# Mutating a minibinder against Alicyclobacillus MazG

The binder covered a helical face of the MazG nucleotide pyrophosphohydrolase from Alicyclobacillus, where hydrophobic side chains lay among charged and polar ones. It was an 85-residue minibinder that met this surface with two helices.

Target sequence: MQDFLSDLWKWNEAESRASGGMAVAESIEDVLMKRLRAVEHEQIDLLQQVVDVMRHAHTGNHAMFVESLAQVVGTAYVMAHELGIPPDRLDREVVVALEGMPFDPESHRHQAAQDVVQYLKARW

Starting binder: NALIKRLKKFLKRLKKSKAETIKSLEKIIDQIDDLIDEVKDEDEELLEAAKELKEIVETVKEIMKDRDDSLISFVEKRIAEAEKQ

Co-folded model of the target and the binder:
Amino acid sequence: MQDFLSDLWKWNEAESRASGGMAVAESIEDVLMKRLRAVEHEQIDLLQQVVDVMRHAHTGNHAMFVESLAQVVGTAYVMAHELGIPPDRLDREVVVALEGMPFDPESHRHQAAQDVVQYLKARW
Amino acid sequence: NALIKRLKKFLKRLKKSKAETIKSLEKIIDQIDDLIDEVKDEDEELLEAAKELKEIVETVKEIMKDRDDSLISFVEKRIAEAEKQ
């Protein structure tokens, strides 16, 4: 954090000297705030969406449950994209994660994970 | 001077943004508390999951607070250095 901020600050001072004190169209403060908060909004959205999934599962509202699940998945891909992780790489990482989960091989969870892995791999 | 004024403006923005972030997480915690109240006599498994989620969100709130406080401290240090010149 501090090395990044120190480097960013040095860049801002050099930019100000080079421009003779003219205002830059987008300040370093604005750039820093954007980078810091864009991923944060998705992180907070994910937490809210997990709460929504739990509530809609409890109330039995199937349409809202599916919508909340879609929001969780969509937010994860948006956040990955903002961090420079392309969607096709995230797809592969999801398969790796599911294959690495220590499910009982005879459980419904294991079978569900295998069905999802087959789906994702078929799209490649 | 112009640098000090600029840094103090940025500090004010950071503190306001931190407060908004913490408030958003506290709102989520309140919704989890509502969910806990709704399920605590109806679904023991969901009750346990909601309590665990609350602990996770409390931890996330502290992590984000500490991250923001670190940035605020960095800016405050730069202001103090500039004021000595």
């Amino acid at each position: 954090m501090q090395d990044f901020l120190s480097d960013l600050w040095k860049w801002n001072e050099a930019e100000s000297r080079a421009s003779g004190g003219m205002a830059v169209a987008e300040s370093i403060e604005d750039v820093l705030m954007k980078r810091l908060r864009a991923v944060e909004h998705e992180q907070i959205d994910l937490l809210q969406q997990v709460v929504d999934v739990m509530r809609h599962a409890h109330t039995g509202n199937h349409a809202m449950f599916v919508e909340s699940l879609a929001q969780v998945v969509g937010t994860a891909y948006v956040m990955a994209h903002e961090l420079g992780i392309p969607p096709d790489r995230l797809d592969r990482e999801v398969v790796v994660a599911l294959e690495g989960m220590p499910f009982d091989p005879e459980s419904h969870r294991h079978q569900a994970a295998q069905d999802v892995v087959q789906y994702l791999k078929a799209r490649w | 001077n112009a640098l000090i004024k600029r840094l103090k403006k940025f500090l004010k923005r950071l503190k306001k943004s931190k407060a908004e972030t913490i408030k958003s997480l506290e709102k989520i915690i309140d919704q989890i508390d509502d969910l806990i109240d709704e399920v605590k006599d109806e679904d023991e498994e969901l009750l346990e999951a909601a309590k665990e989620l609350k602990e996770i969100v409390e931890t996330v709130k502290e992590i984000m607070k500490d991250r923001d406080d670190s940035l605020i401290s960095f800016v405050e240090k730069r202001i103090a250095e500039a004021e000595k010149q």

The covered surface ran from target Glu29 and Asp30, past Met33, Arg37 and Glu40, to a largely hydrophobic stretch formed by Ile44, Leu47, Val50, Val51 and Met54, ending at Arg55 and His58. Target Leu5 and Trp9 formed an adjoining patch.

All structures and effects were computed, not measured, with each effect coming from a comparison of predicted interface scores. Every variant was made from the working design, the best up to that point, and judged against it. Mutations always refer to the binder.

## E38D and M64H

Together, E38D and M64H were predicted to stabilize the complex. On the first helix, Glu38 had only grazed target His58, whereas the shorter Asp38 formed a salt bridge with target Arg55. On the second, Met64 had rested against target Glu40, Gln43 and Ile44; His64 stayed against Glu40 and hydrogen-bonded to it and Gln43. Both mutations plausibly gave polar target groups better partners, though their contributions could not be separated. Both entered the working design.

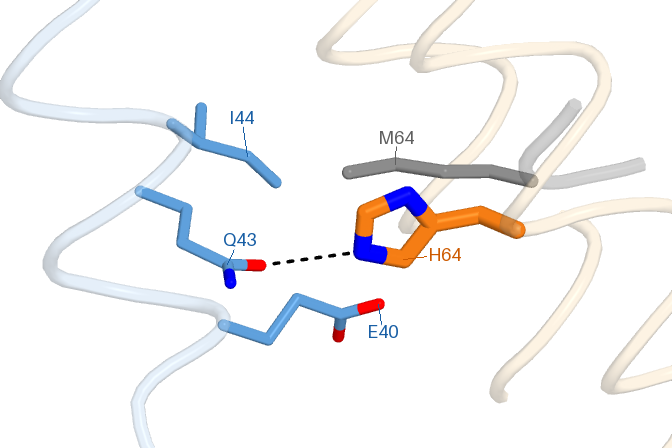
M64H beside target Glu40, Gln43 and Ile44, with the old side chain gray, the new one orange and target residues blue. Dashes in these pictures mark polar contacts in a single prediction; the text follows the consensus of the predictions, so the two can differ.

## L53H

L53H was superior by the score and was carried forward. Leu53, on the second helix, had lain against target Val50 and Val51. His53 contacted target Leu47, Val50 and Met54 and made a hydrogen bond to the Leu47 backbone. The ring apparently offered a flat face to the hydrophobic patch while finding a partner for its polar edge.

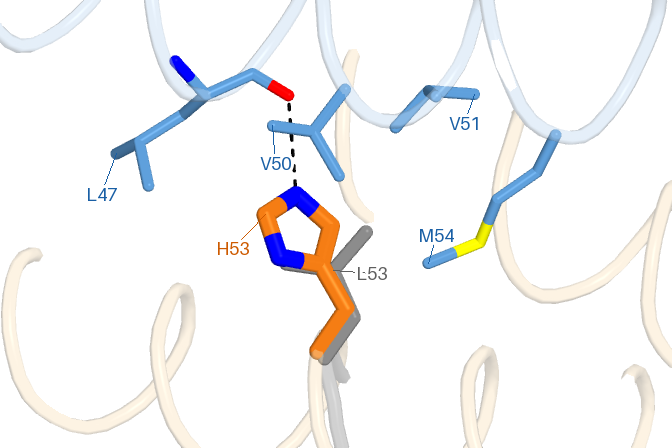
L53H with target Leu47, Val50, Val51 and Met54.

## D68H and S73A

D68H with S73A was predicted to be tolerated, with no clear gain, and was not kept. Binder Asp68 lost its salt bridge to target Arg37, and the histidine leaned on target Leu36 instead. Position 73 had no lasting target contact either way. New contacts from binder Arg67, Leu71 and Phe74 may have offset the lost charge pair.

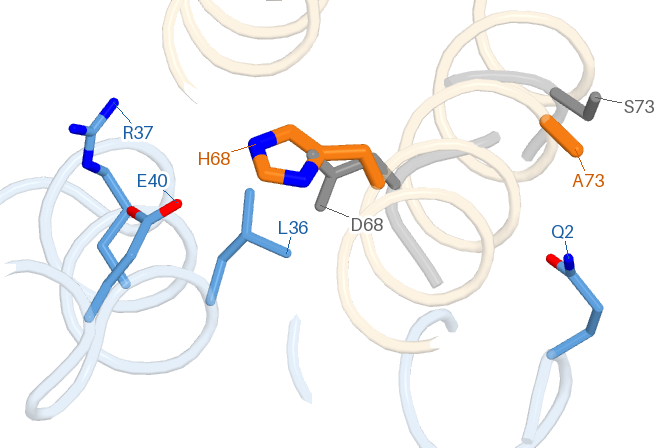
D68H and S73A with target Gln2, Leu36, Arg37 and Glu40.

## A50D and R67Y

A50D and R67Y were predicted to be severely damaging. The complex could not be modelled reliably, so the new contacts were unknown. Binder Ala50 had sat at the edge of target Met54, while binder Arg67 had touched target Met1 and Leu36 and hydrogen-bonded to the Leu36 backbone. Forcing a charge into a small hydrophobic position was one possible cause.

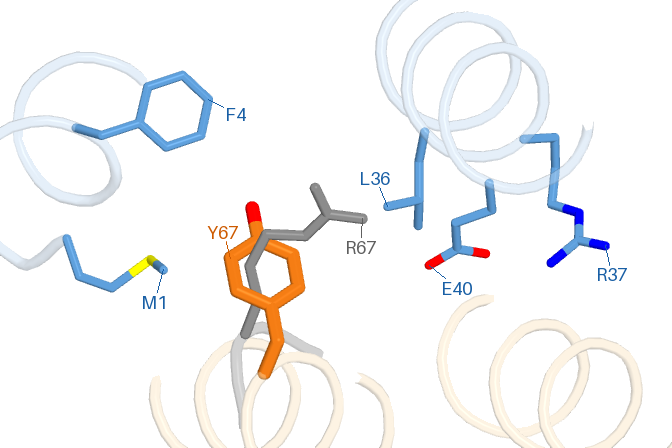
R67Y with target Met1, Phe4, Leu36, Arg37 and Glu40.

## H53Q and R67Y

Pairing H53Q with R67Y gave a variant inferior by the score. Gln53 still reached target Val50 and Met54 but lost both the packing and the hydrogen bond with Leu47. Tyr67 stayed against target Met1 and Leu36 without arginine's backbone hydrogen bond. Either loss could have mattered. Because Tyr67 allowed a defined complex here, the previous variant's larger setback probably involved Asp50.

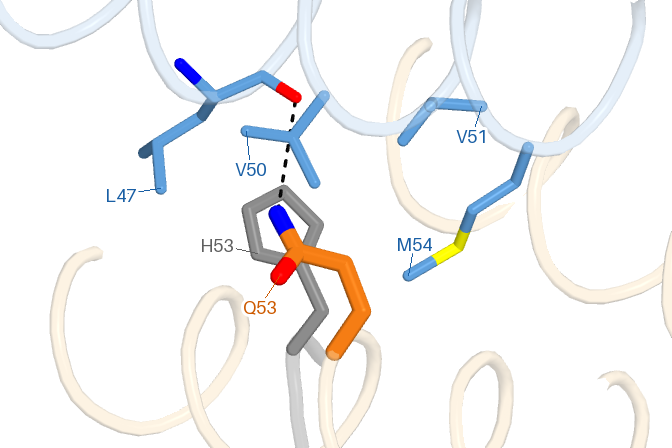
H53Q with target Leu47, Val50, Val51 and Met54.

## L14V and E42K

The score was essentially unchanged by L14V and E42K, and neither was retained. Leu14, on the first helix, had packed against target Met33; the shorter valine only skimmed Met33 and Arg37. In the binder's loop, Lys42 lost the glutamate's faint contact with target His58. Binder Phe10 picked up contact with Met33, perhaps compensating for the smaller residue.

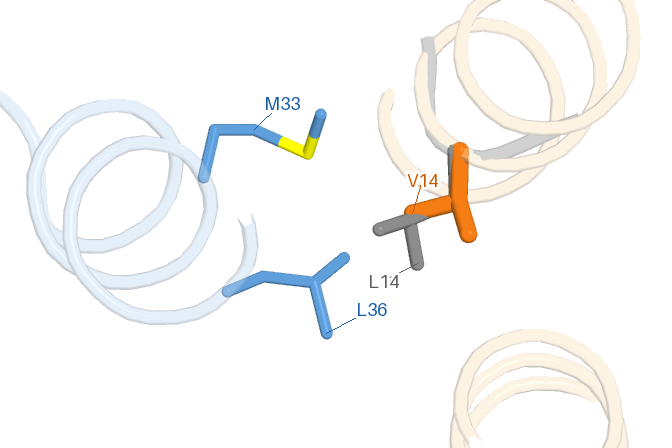
L14V with target Met33 and Leu36.

## L14W and L35A

L14W combined with L35A was predicted to destabilize the complex greatly. Trp14 extended the leucine's contact with target Met33 to Leu36 and Arg37. Farther along the first helix, Ala35 fell short of target Met54 and Arg55, which Leu35 had covered. The salt bridge from binder Asp38 and the contact of binder His53 with Met54 also disappeared. This suggested that Leu35 supported its neighbours, although strain from the tryptophan could not be excluded.

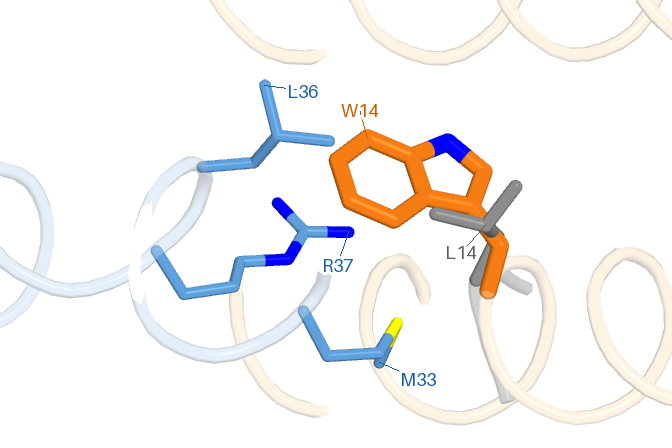
L14W with target Met33, Leu36 and Arg37.

## L35A and D68T

With D68T as its partner, L35A was again far inferior by the score, and no dependable binding arrangement emerged. The mutations removed the leucine that had covered target Met54 and Arg55 and the aspartate that had paired with target Arg37. Losing that salt bridge had been tolerated in the D68H variant, which pointed toward position 35 without isolating it.

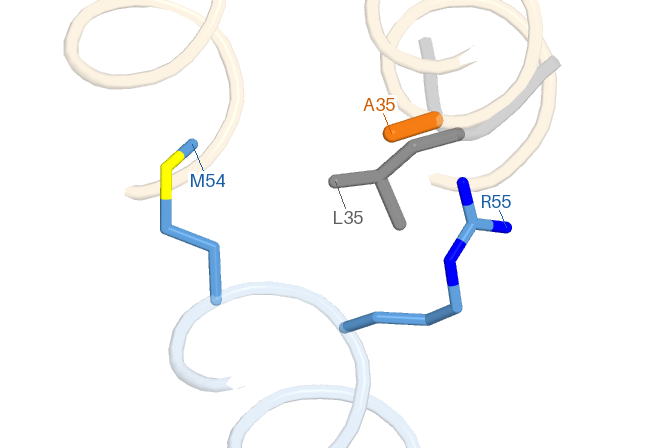
L35A with target Met54 and Arg55.

## T59A

T59A was predicted to be neutral and was left out. Neither threonine nor alanine at this second-helix position made steady contact with the target, so there was probably little interface to gain or lose.

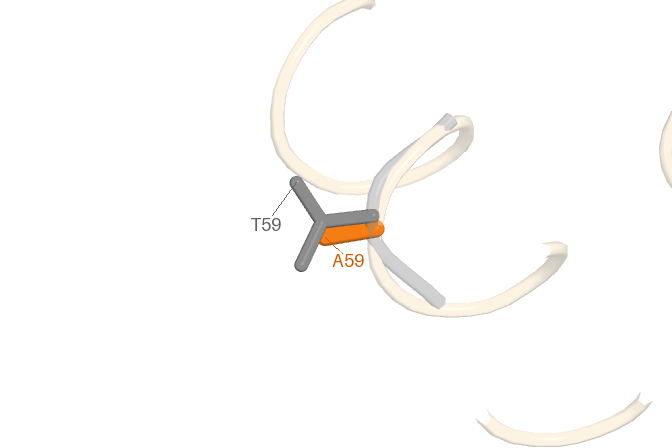
T59A, with no target residue near enough to be drawn.

## T21S

T21S was predicted to be tolerated but offered no advantage. Thr21, on the first helix, had both packed against and hydrogen-bonded to target Glu40. Serine gave up the packing and kept the hydrogen bond, suggesting that the methyl group was dispensable. The working design kept threonine.

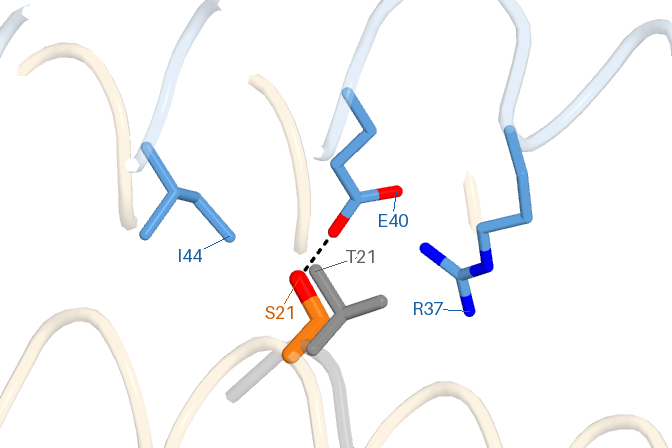
T21S with target Arg37, Glu40 and Ile44.

## L35N and S70A

A large destabilization was predicted for L35N with S70A. Asn35 made only glancing contact with target Val51 and Arg55, in place of leucine's packing on Met54 and Arg55. Ala70 lost the serine's contact with target Met1. Asparagine approaches leucine in size but is polar, so the result suggested that position 35 needed hydrophobic surface as well as bulk, though S70A may have contributed.

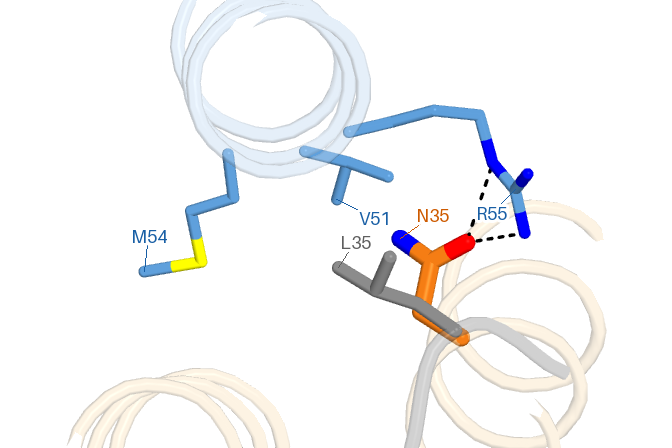
L35N with target Val51, Met54 and Arg55.

## I28Y and V57Y

The double mutation I28Y and V57Y was predicted to be highly damaging, leaving the binder's placement uncertain. Binder Ile28 and Val57 had converged on target Leu47 from opposite helices, with Ile28 also touching target Gln48. Two large aromatic rings probably overfilled this central space, but no trustworthy structure was available to show it.

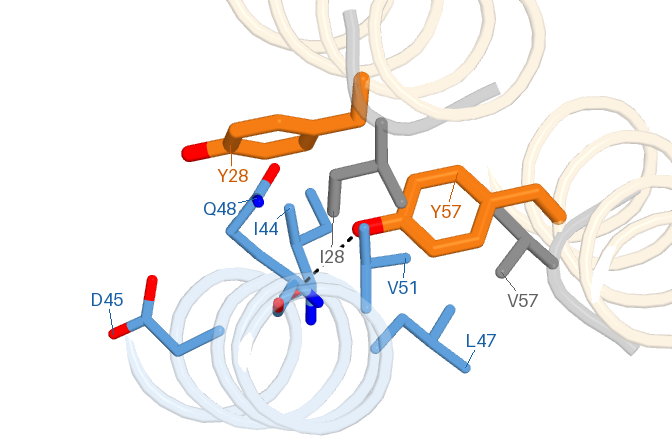
I28Y and V57Y with target Ile44, Asp45, Leu47, Gln48 and Val51.

## V75A

V75A left the score about level and was not adopted. This second-helix position had no persistent target contact before or after. Small rearrangements elsewhere, including a new salt bridge between binder Arg67 and target Glu40, brought no net benefit.

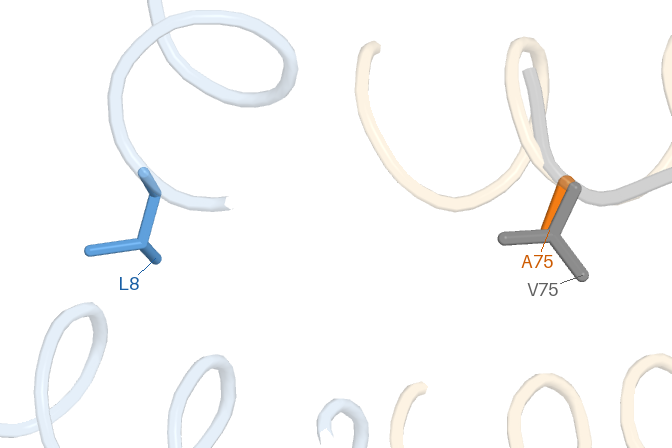
V75A with target Leu8.

## L7V

The prediction for L7V was that it would be tolerated, without improving the working design. Leu7, early in the first helix, had rested on target Trp9. Valine settled against target Leu5 instead, and binder Phe74 lost contact with that residue. This hydrophobic patch seemed to accept more than one packing arrangement.

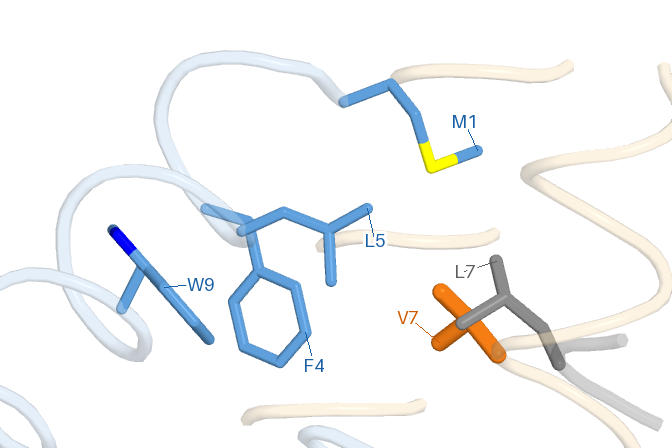
L7V with target Met1, Phe4, Leu5 and Trp9.

## L25Q

L25Q was predicted to destabilize the complex. Binder Leu25 had only brushed target Ile44 and Leu47, and glutamine brushed Ile44 alone. Binder Ser24 also lost contact with Ile44, and binder Asp68 came near the like charge of target Glu40. The light direct contacts hardly explained the outcome; leucine may have helped hold the binder's helices in position.

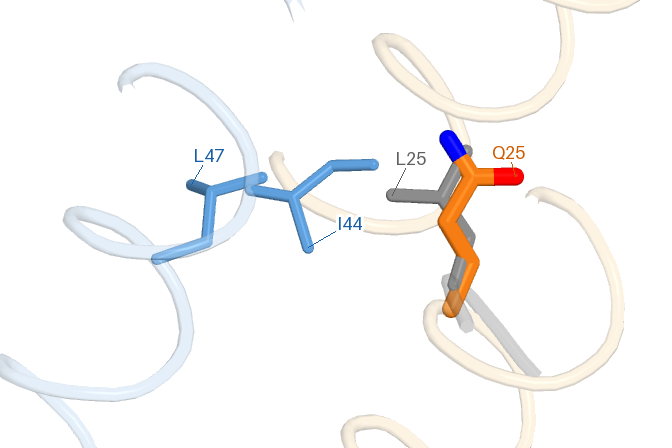
L25Q with target Ile44 and Leu47.

## L3Y and V39W

The variant carrying L3Y and V39W was inferior by the score. Binder position 3 stayed clear of the target. Val39, late in the first helix, had touched target His58; tryptophan hydrogen-bonded to it and spread over Met54 and Arg55. However, binder Leu35 lost its packing on those two residues, and the Asp38 salt bridge broke. The large ring appeared to displace interactions worth more than those it added.

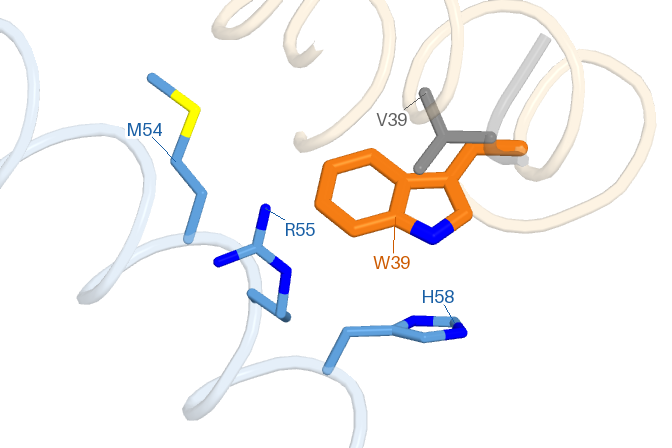
V39W with target Met54, Arg55 and His58.

## F10N

On its own, F10N was predicted to be very damaging. Phe10, on the first helix, had packed against target Glu29, while asparagine scarcely reached Glu29 and Asp30. Binder Arg6 lost its packing and salt bridge with Glu29, and binder Leu7 came away from target Trp9. The phenyl ring therefore seemed to seat this whole end of the helix.

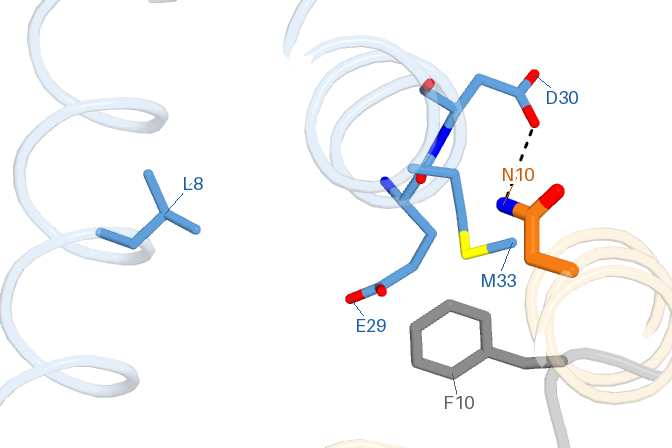
F10N with target Leu8, Glu29, Asp30 and Met33.

## I28H and Q31F

I28H and Q31F together proved far inferior by the score. Binder His28 hydrogen-bonded to target Gln48 but abandoned the isoleucine's packing on target Leu47. Binder Phe31 lay against Gln48 without the glutamine's hydrogen bond. Binder His53 also lost its packing on Leu47. A hydrogen bond to Gln48 thus survived, making the uncovering of Leu47 a plausible cause, though neither mutation was tested alone.

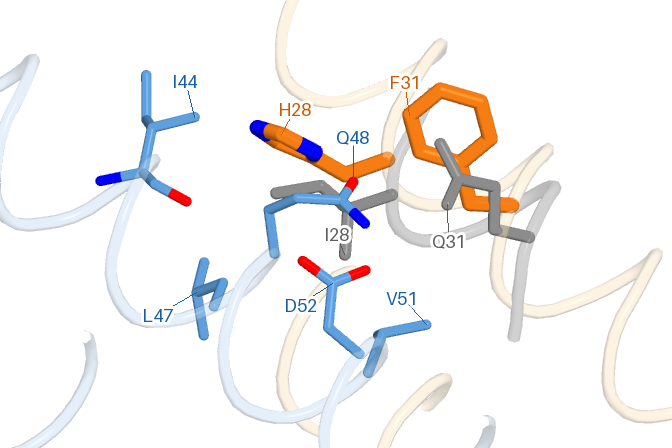
I28H and Q31F with target Ile44, Leu47, Gln48, Val51 and Asp52.

## L3V and D34T

L3V with D34T was predicted to have no appreciable effect and was not carried forward. Binder position 3 again made no steady target contact, and Thr34 only grazed target Arg55, as the aspartate had. Both first-helix positions appeared peripheral.

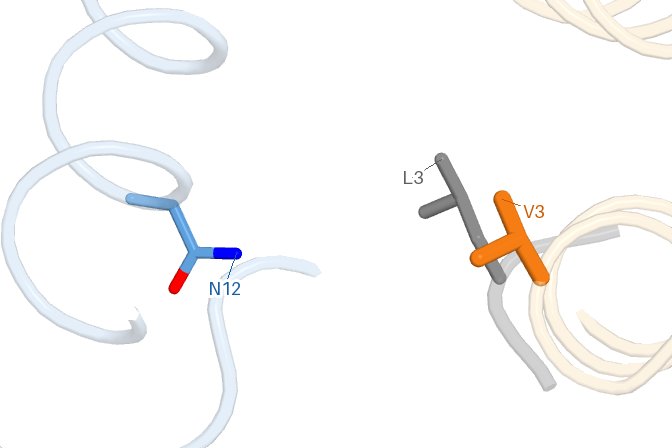
L3V with target Asn12.

## The resulting design

The best design carried E38D, L53H and M64H. It was superior to the starting binder by the score, and its interface was predicted with confidence.

Final binder: NALIKRLKKFLKRLKKSKAETIKSLEKIIDQIDDLIDDVKDEDEELLEAAKEHKEIVETVKEIHKDRDDSLISFVEKRIAEAEKQ

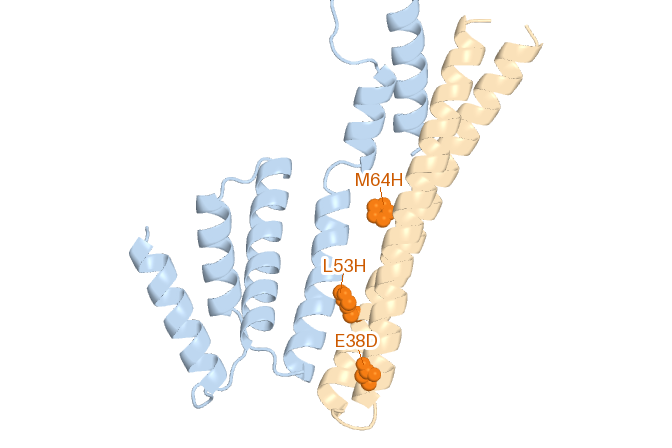
The final complex, with the target pale blue, the binder pale orange and side chains that differ from the start as orange spheres.

## What the predictions favor on this target

The predictions favored close hydrophobic packing along target Leu47, Val51 and Met54, supplied by binder Ile28, Ile32, Leu35, Val57 and Val60. Every variant replacing Ile28 or Leu35 fared much worse, although each carried a second mutation. Single mutations supported keeping a large hydrophobic ring at binder position 10, beside target Glu29, and a nonpolar residue at position 25.

Polar groups were favored where they found a partner and preserved packing. Binder His53, which covered the hydrophobic patch and bonded to the target Leu47 backbone, was the one mutation predicted to be advantageous in isolation. Binder Asp38, facing target Arg55, and His64, facing target Glu40 and Gln43, were favored as a pair. A small hydroxyl side chain sufficed at binder position 21, and positions 7, 59 and 75 accepted smaller residues.

The predictions argued against crowding target Leu47 with tyrosines, placing a charge at binder position 50, or putting a bulky ring at position 39, though each came from a paired mutation. Above all, they disfavored new contacts gained at the expense of the packing on target Leu47 and Met54.